# A helical minibinder on the TY-Chap N-terminal domain

The surface this binder covers is a stretch of β-strands rich in aromatic side chains, bordered by loops and a short helix. It belongs to the TY-Chap N-terminal domain-containing protein of Actinomadura sp. WAC 06369.

Target sequence: MIVLWWAGSEMEWEEFSDGLALELPDLAAGTYVVISEPGSAGEGRYIQFVQEQDKLTVEVVANCFLASDKRASVEGEQAIRAAGWSRRQGSEAGNWFSMLSWPAYSEDYQRLAEMVVVALCDGYGIEDVGTWRYKAWDESRGGRDVELTRLGLAAC

Starting binder, 65 residues: DEDEEWEELEEIFFSILEILREAGLDDEISEAIKFFKKMINDFDSDNERMKSRMEFELNRFASRQ

Structure prediction before any mutation:
């Protein structure tokens, strides 16, 4: 029998969503965040955020950047679109995109976090985000690392 | 100097991507982005912040505008 405490820190989607909704409002302008699948050397699935002076932009990787075994199914892409994610008009060369104007209410961040969960869970069929890692840094402070401890994910 | 190398690399990558966008070559944009990310990953530098920033901007190139 495998001892499970090092098999992975399984994380419920609600825990991930709640942590993300708590971290996003506190991002200073100039902060970049990447949350990504381990072990793929930049070729894995990811979400990324940038906090600008007047908006938070967020992207989820799209199939055009992924190997066939990591792609969302047709049903998965439908779920991503139905959750409110957009593609650049007239193009299939870009990621799924969303934006939240600033200032925003706590409820807006909660809904954005739920959209992220739909994209990962229903879109990509990911079962456990707990092994994913994040990078966060603040370009306005010379690229200094930012800690997002409420995500419950390891930094990388 | 390495800062100059990063600036030149950025200029080349995004100039190529803009040319492809103007030509409406969506498949070529996706392939170029994947290739450029591989080049960044293989670049012999310990400047991990710059690698991460370049990857970030490549990732969002086609979704912007």

The binder's third helix lies across the strands, while its second helix meets target F65 and the loop around target A93. All structures and binding effects described here come from computer prediction, and none from the bench. Each mutant is built on the current lead, the best design so far, and compared with it. Mutations always refer to the binder.

## The strand face and its borders

We begin with I29V and F56Y. Binder I29 has no steady contact, while F56 nestles among target Y32, V34, Q48, F49, V50 and W137. Modeling the pair suggests much poorer binding. The tyrosine adds hydrogen bonds to the backbone of target F49 and V50 but leaves V34, and V29 still touches nothing. These small shifts do not explain so large a drop.

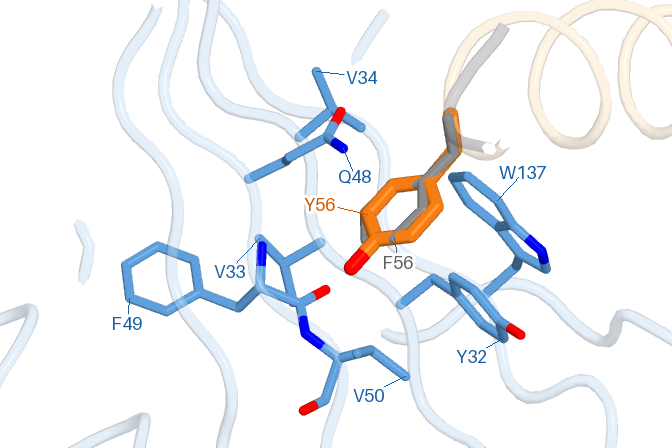
F56Y among target Y32, V34, Q48, F49, V50 and W137, with the old side chain gray, the new one orange and target residues blue. Each close-up shows one of several predicted models, with close polar atoms joined by dashes; the description keeps to bonds found in a majority of the models.

Next come R49K and A62S. Binder R49 forms a salt bridge with target E139 and touches G142 and G143, while A62 rests on target A93. In the model, binding appears unaffected. The lysine keeps only target G143, and the serine hydrogen-bonds to target R88 and the A93 backbone. The salt bridge may be dispensable, or the new bonds may offset its loss.

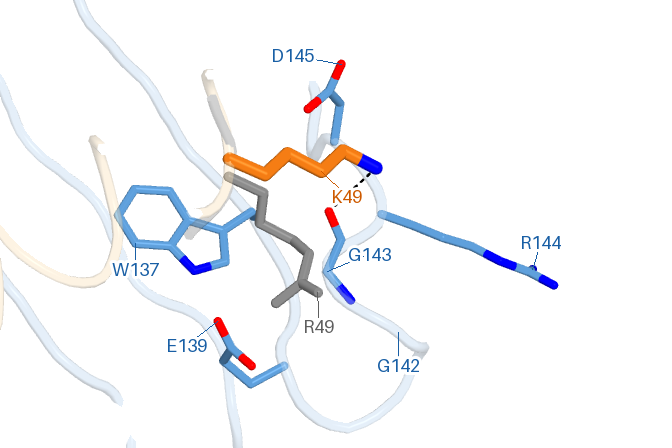
R49K beside target W137, E139, G142 and G143.

I33V, E55F, F56Y and A62V alter binder residues that touch, respectively, target F65, G42 (only just), the aromatic pocket around Y32, and A93. The predicted binding outlook is strongly negative. No reliable bound arrangement emerges, so we cannot trace the loss to any one mutation.

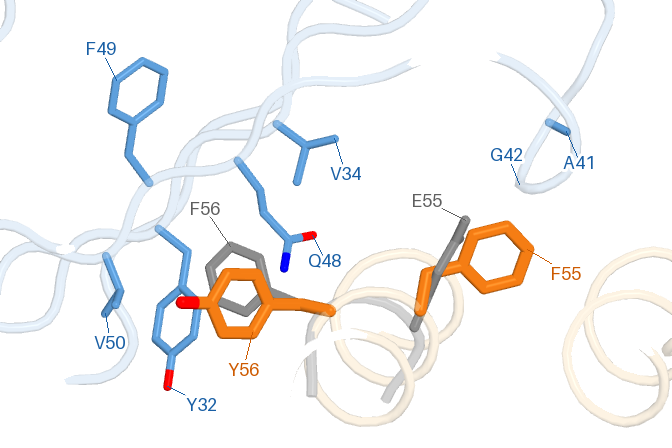
F56Y and E55F near target Y32, V34, G42, Q48 and V50.

I29T and R60E change the noncontacting I29 and the arginine that pairs with target E52. When you put them into the binder, predicted affinity falls sharply, and the model cannot place the binder with confidence. A glutamate facing target E52 and E59 would plausibly be repelled, though a polar residue at 29 could also contribute.

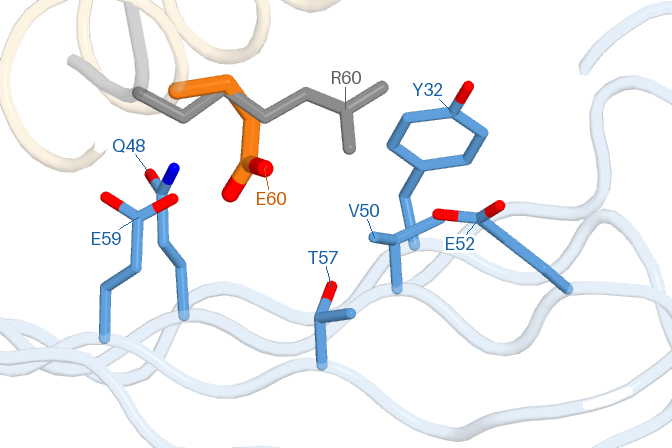
R60E near target V50, E52 and E59, with the mutant laid onto the earlier design's pose.

Now take K34A, S52A, E55M and R64M. Binder K34 leans on target F65, S52 hydrogen-bonds to target K135 and touches W137, and E55 and R64 graze target G42 and R88. With these in place, the binder is predicted to fall far short of the current lead. Only A52 retains contact, without its hydrogen bond, and binder D26 and S30 lose their links to target S91 and F65. Several small losses may be adding up.

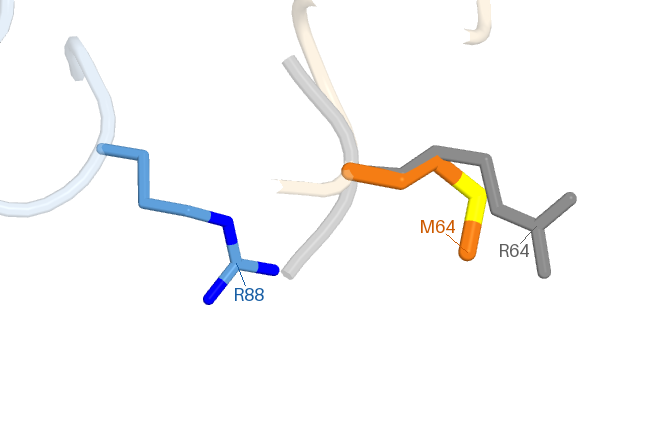
R64M beside target R88.

In D1S, F35E, E55L and S63T, the only substantial contact belongs to S63, which hydrogen-bonds to target E59 and lies against G94 and N95. The mutations spare predicted affinity. Threonine keeps the bond to target E59, reaches F97 and bonds to the N95 backbone, while the other new residues make no steady contact. Retaining a hydroxyl probably preserves the role of position 63.

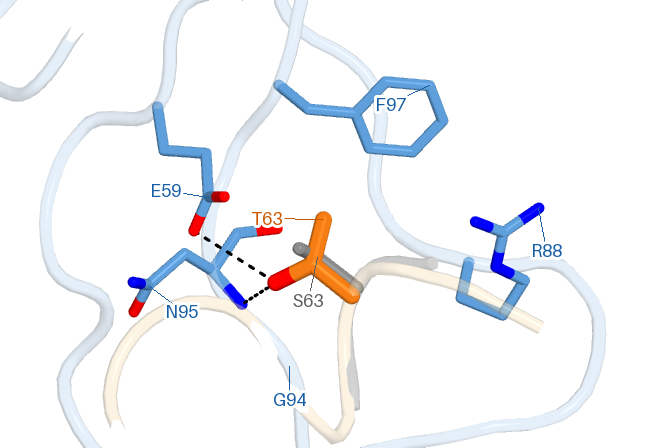
S63T among target E59, G94, N95 and F97.

F56L, N59R, R60H and S63K run along the third helix. Binder F56 fills the aromatic pocket, N59 hydrogen-bonds to target Y46, Q48 and N95, and R60 and S63 engage target E52 and E59. Modeling suggests far poorer binding, with no dependable docking position. Removing the ring while crowding short polar sites with long cations probably disrupts the fit, though the effects cannot be separated.

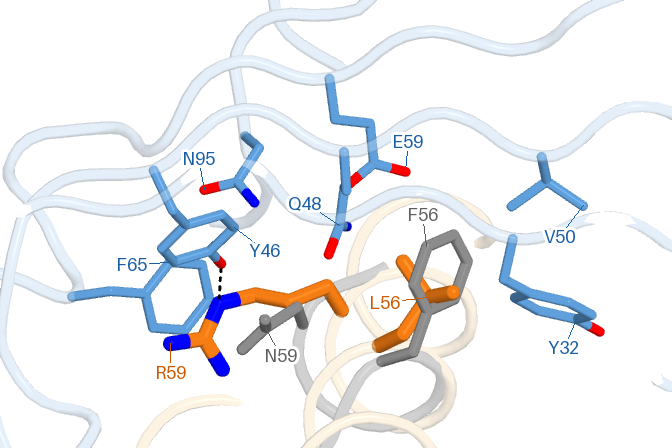
F56L and N59R near target Y32, Y46, Q48, V50 and N95.

## The short helix and neighboring loops

S30I and R53K replace a serine touching target F65 and an arginine that lies on target Y32 and forms a salt bridge with E139. As modeled, they appear to enhance binding. I30 spreads across target C64, F65 and A93, while K53 touches E139 without the bridge. Better coverage of a nonpolar patch is the likely reason, although neither mutation is tested alone. Both carry forward into the current lead.

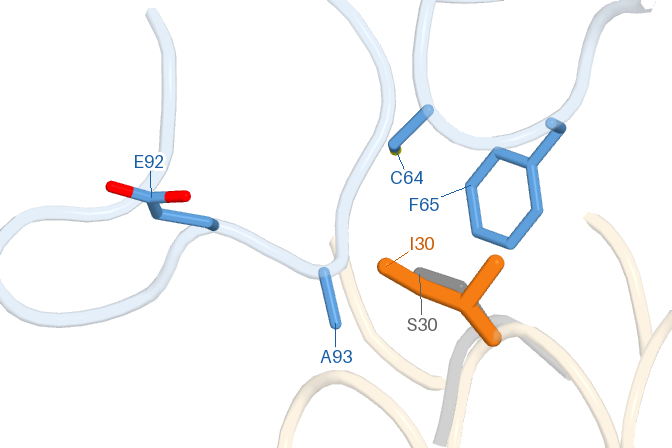
S30I against target C64, F65, E92 and A93.

Next are F36Y, E55I, A62P and S63N. Binder F36 and E55 make little or no contact, A62 sits on target A93, and S63 hydrogen-bonds to target E59 and N95. The predicted outlook for binding is positive. P62 covers target A93 and G94, and its backbone bonds to R88. N63 keeps both of the serine's bonds and reaches target F97. Y36 and I55 make no steady contact, so a snugger helix end is a reasonable guess at the cause. All four join the current lead.

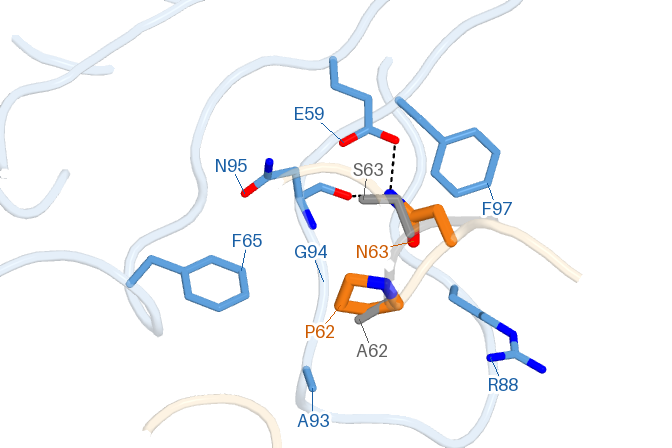
S63N and A62P among target E59, R88, A93, G94, N95 and F97.

## The charged rim and the sites within it

R21N and R60M remove one arginine close to the like-charged target R88 and another paired with target E52. When you introduce them, predicted affinity holds. N21 hydrogen-bonds to target R88, M60 lies on target V50, T57 and E59, and binder R64 takes over the bridge to target E52. That handover may cushion the change, so the current lead stays.

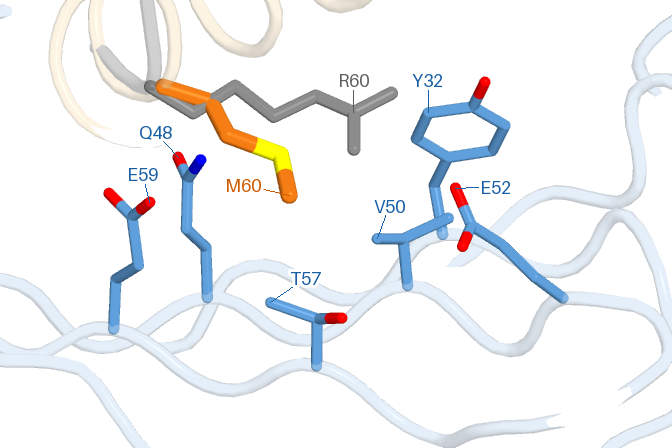
R60M beside target V50, E52, T57 and E59.

R49Y and K53D concern the far end of the interface, where in the current lead R49 touches target G143 and K53 touches target Y32, W137 and E139. With both in place, the binder is predicted to match the current lead. Y49 adds contact with target W137, while D53 gives up its packing and sits near the like-charged E139. This edge seems forgiving, though the tyrosine could be masking a cost.

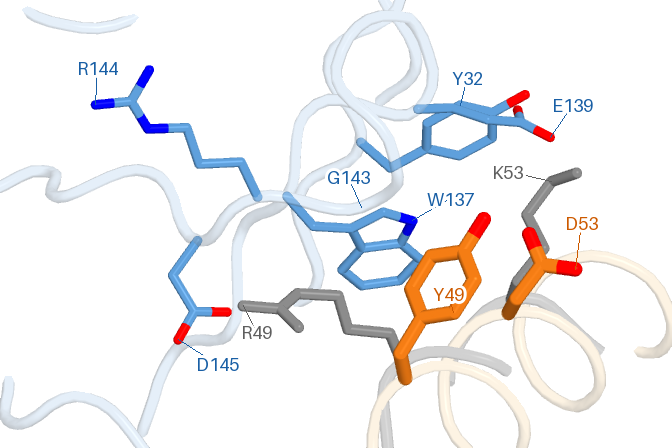
R49Y and K53D near target Y32, W137, E139 and G143.

Consider D26S, I33W, R60V and N63I. Binder D26 grips the target's S91–A93 loop, I33 touches target F65, R60 pairs with target E52, and N63 hydrogen-bonds to target E59 and N95. The mutations severely compromise predicted affinity. S26 loses the loop, W33 stays on target F65, V60 merely touches target E59, and I63 shifts to target F65. Losing several polar anchors together is the likely problem.

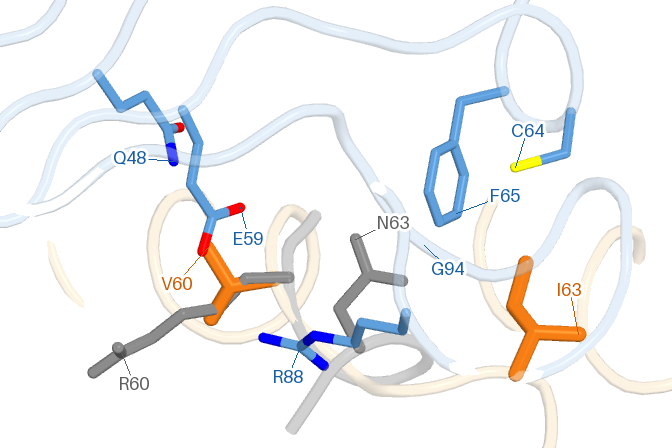
N63I and R60V near target Q48, E59, F65 and G94, with the old binder laid onto the new pose.

K53L and F56Y change the lysine on target Y32, W137 and E139 and the ring in the adjacent pocket. Modeling suggests unchanged binding. L53 keeps target Y32 and E139, while Y56 trades target V34 and W137 for bonds to the F49 and V50 backbone. Tyrosine can evidently be accommodated here, so the earlier losses involving it may reflect its companion mutations or the different background.

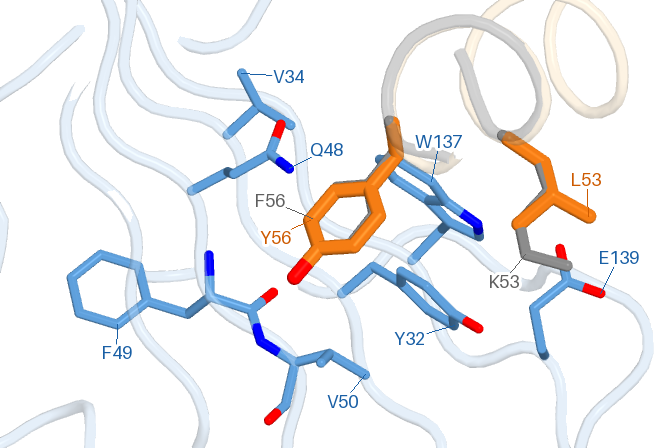
F56Y and K53L among target Y32, V34, F49, V50, W137 and E139.

In R21K, I30R, F56Y and R60K, the outgoing residues sit, respectively, near target R88, on the C64/F65/A93 patch, in the pocket, and against target E52. As modeled, the set appears to impair binding greatly. R30 approaches the like-charged target R71, and K60 switches to target E59, close to R88. K21 has no steady contact, Y56 loses target F49 and V50, and binder D26 loses its hydrogen bonds to the loop. Charge on the nonpolar patch plausibly helps displace the second helix.

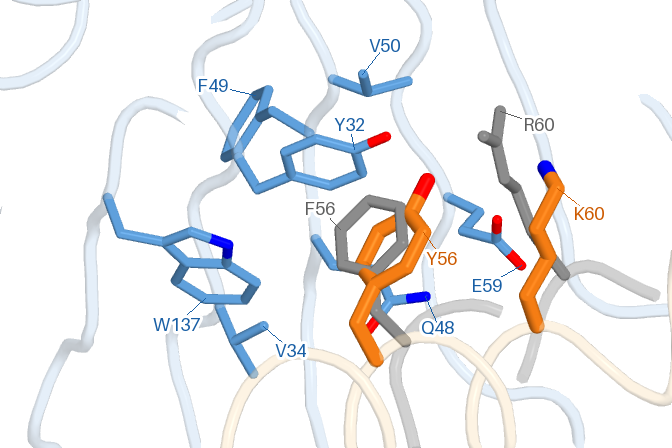
F56Y and R60K near target Y32, V34, Q48, E59 and W137.

R49Q and K53L remove the positive charges beside target G143 and target Y32, W137 and E139. The predicted binding outlook is neutral. Q49 touches target W137 and G143, and L53 keeps all of the lysine's partners. This suggests that neither position needs a charge.

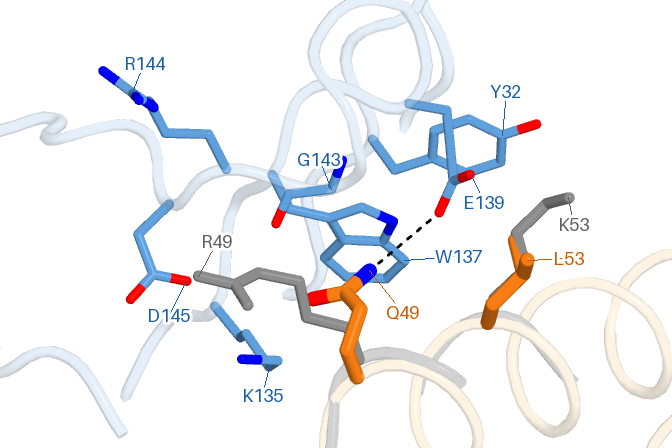
R49Q and K53L beside target Y32, W137, E139 and G143.

R21Q, I33F, R60H and N63L replace residues facing target R88, F65, E52 and E59, in that order. When you make these changes, predicted affinity falls. Q21 only brushes target R88, F33 stays on target F65, and H60 exchanges the salt bridge for a hydrogen bond to target E59. L63 touches target E59 and F97 but makes no hydrogen bonds, and binder N59 loses its bond to target N95. The thinner polar network probably contributes.

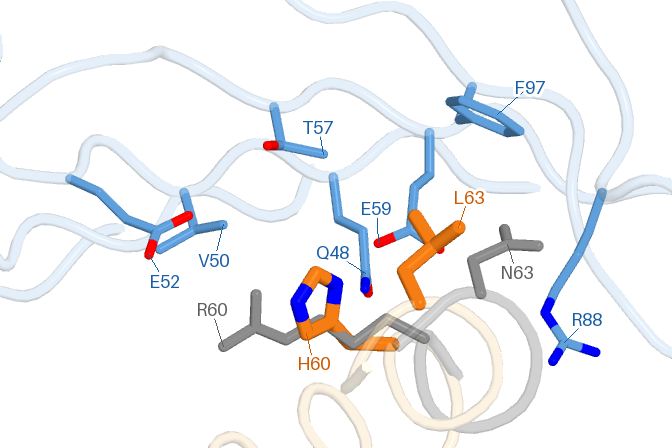
N63L and R60H near target E52, E59, R88 and F97.

I30V, K34Y, K53Q and E57D change two residues resting on target F65, the lysine beside target W137, and a glutamate skimming target Y32. With them in place, the binder is expected to equal the current lead. V30 retains target C64, F65 and A93, Y34 moves to target E43, Q53 adds a hydrogen bond to target W137, and D57 makes no steady contact. Binder R60 loses its salt bridge. A smaller branched side chain seems sufficient at 30.

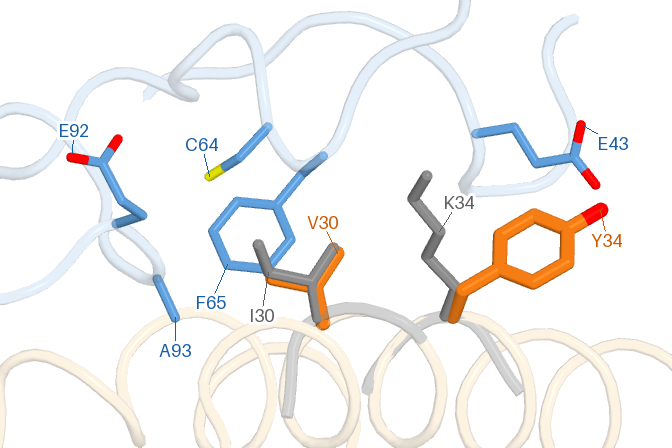
I30V and K34Y near target E43, C64, F65 and A93.

## The interface as a whole

The best design carries S30I, F36Y, R53K, E55I, A62P and S63N. It is predicted to bind better than the starting design, with a confidently modeled interface.

Final sequence: DEDEEWEELEEIFFSILEILREAGLDDEIIEAIKFYKKMINDFDSDNERMKSKMIFELNRFPNRQ

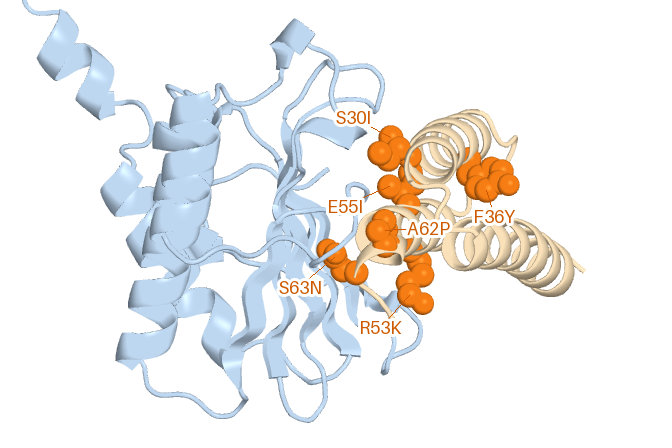
The final complex, with the target pale blue, the binder pale orange and the side chains that differ from the start as orange spheres.

The predictions favor an aromatic ring at binder position 56, in the pocket around target Y32, V50 and W137. Phenylalanine serves, and tyrosine shows no advantage. They also favor isoleucine or valine at 30 over target C64, F65 and A93, with I29 and I33 kept alongside.

Compact polar residues supply the anchors: D26 for the target's S91–A93 loop, N59 for target Y46 and Q48, and asparagine, serine or threonine at 63 for target E59 and N95. Proline at 62 fits against target A93 and G94. Arginine at 60 complements target E52, although that bridge can be lost without a predicted penalty. Positions 49 and 53 accept varied chemistry.

The predictions argue against arginine at 30, glutamate at 60, nonpolar or long cationic side chains at 63, and removing several anchors at once. These lessons all come from combined mutations, so each remains an inference about the individual position.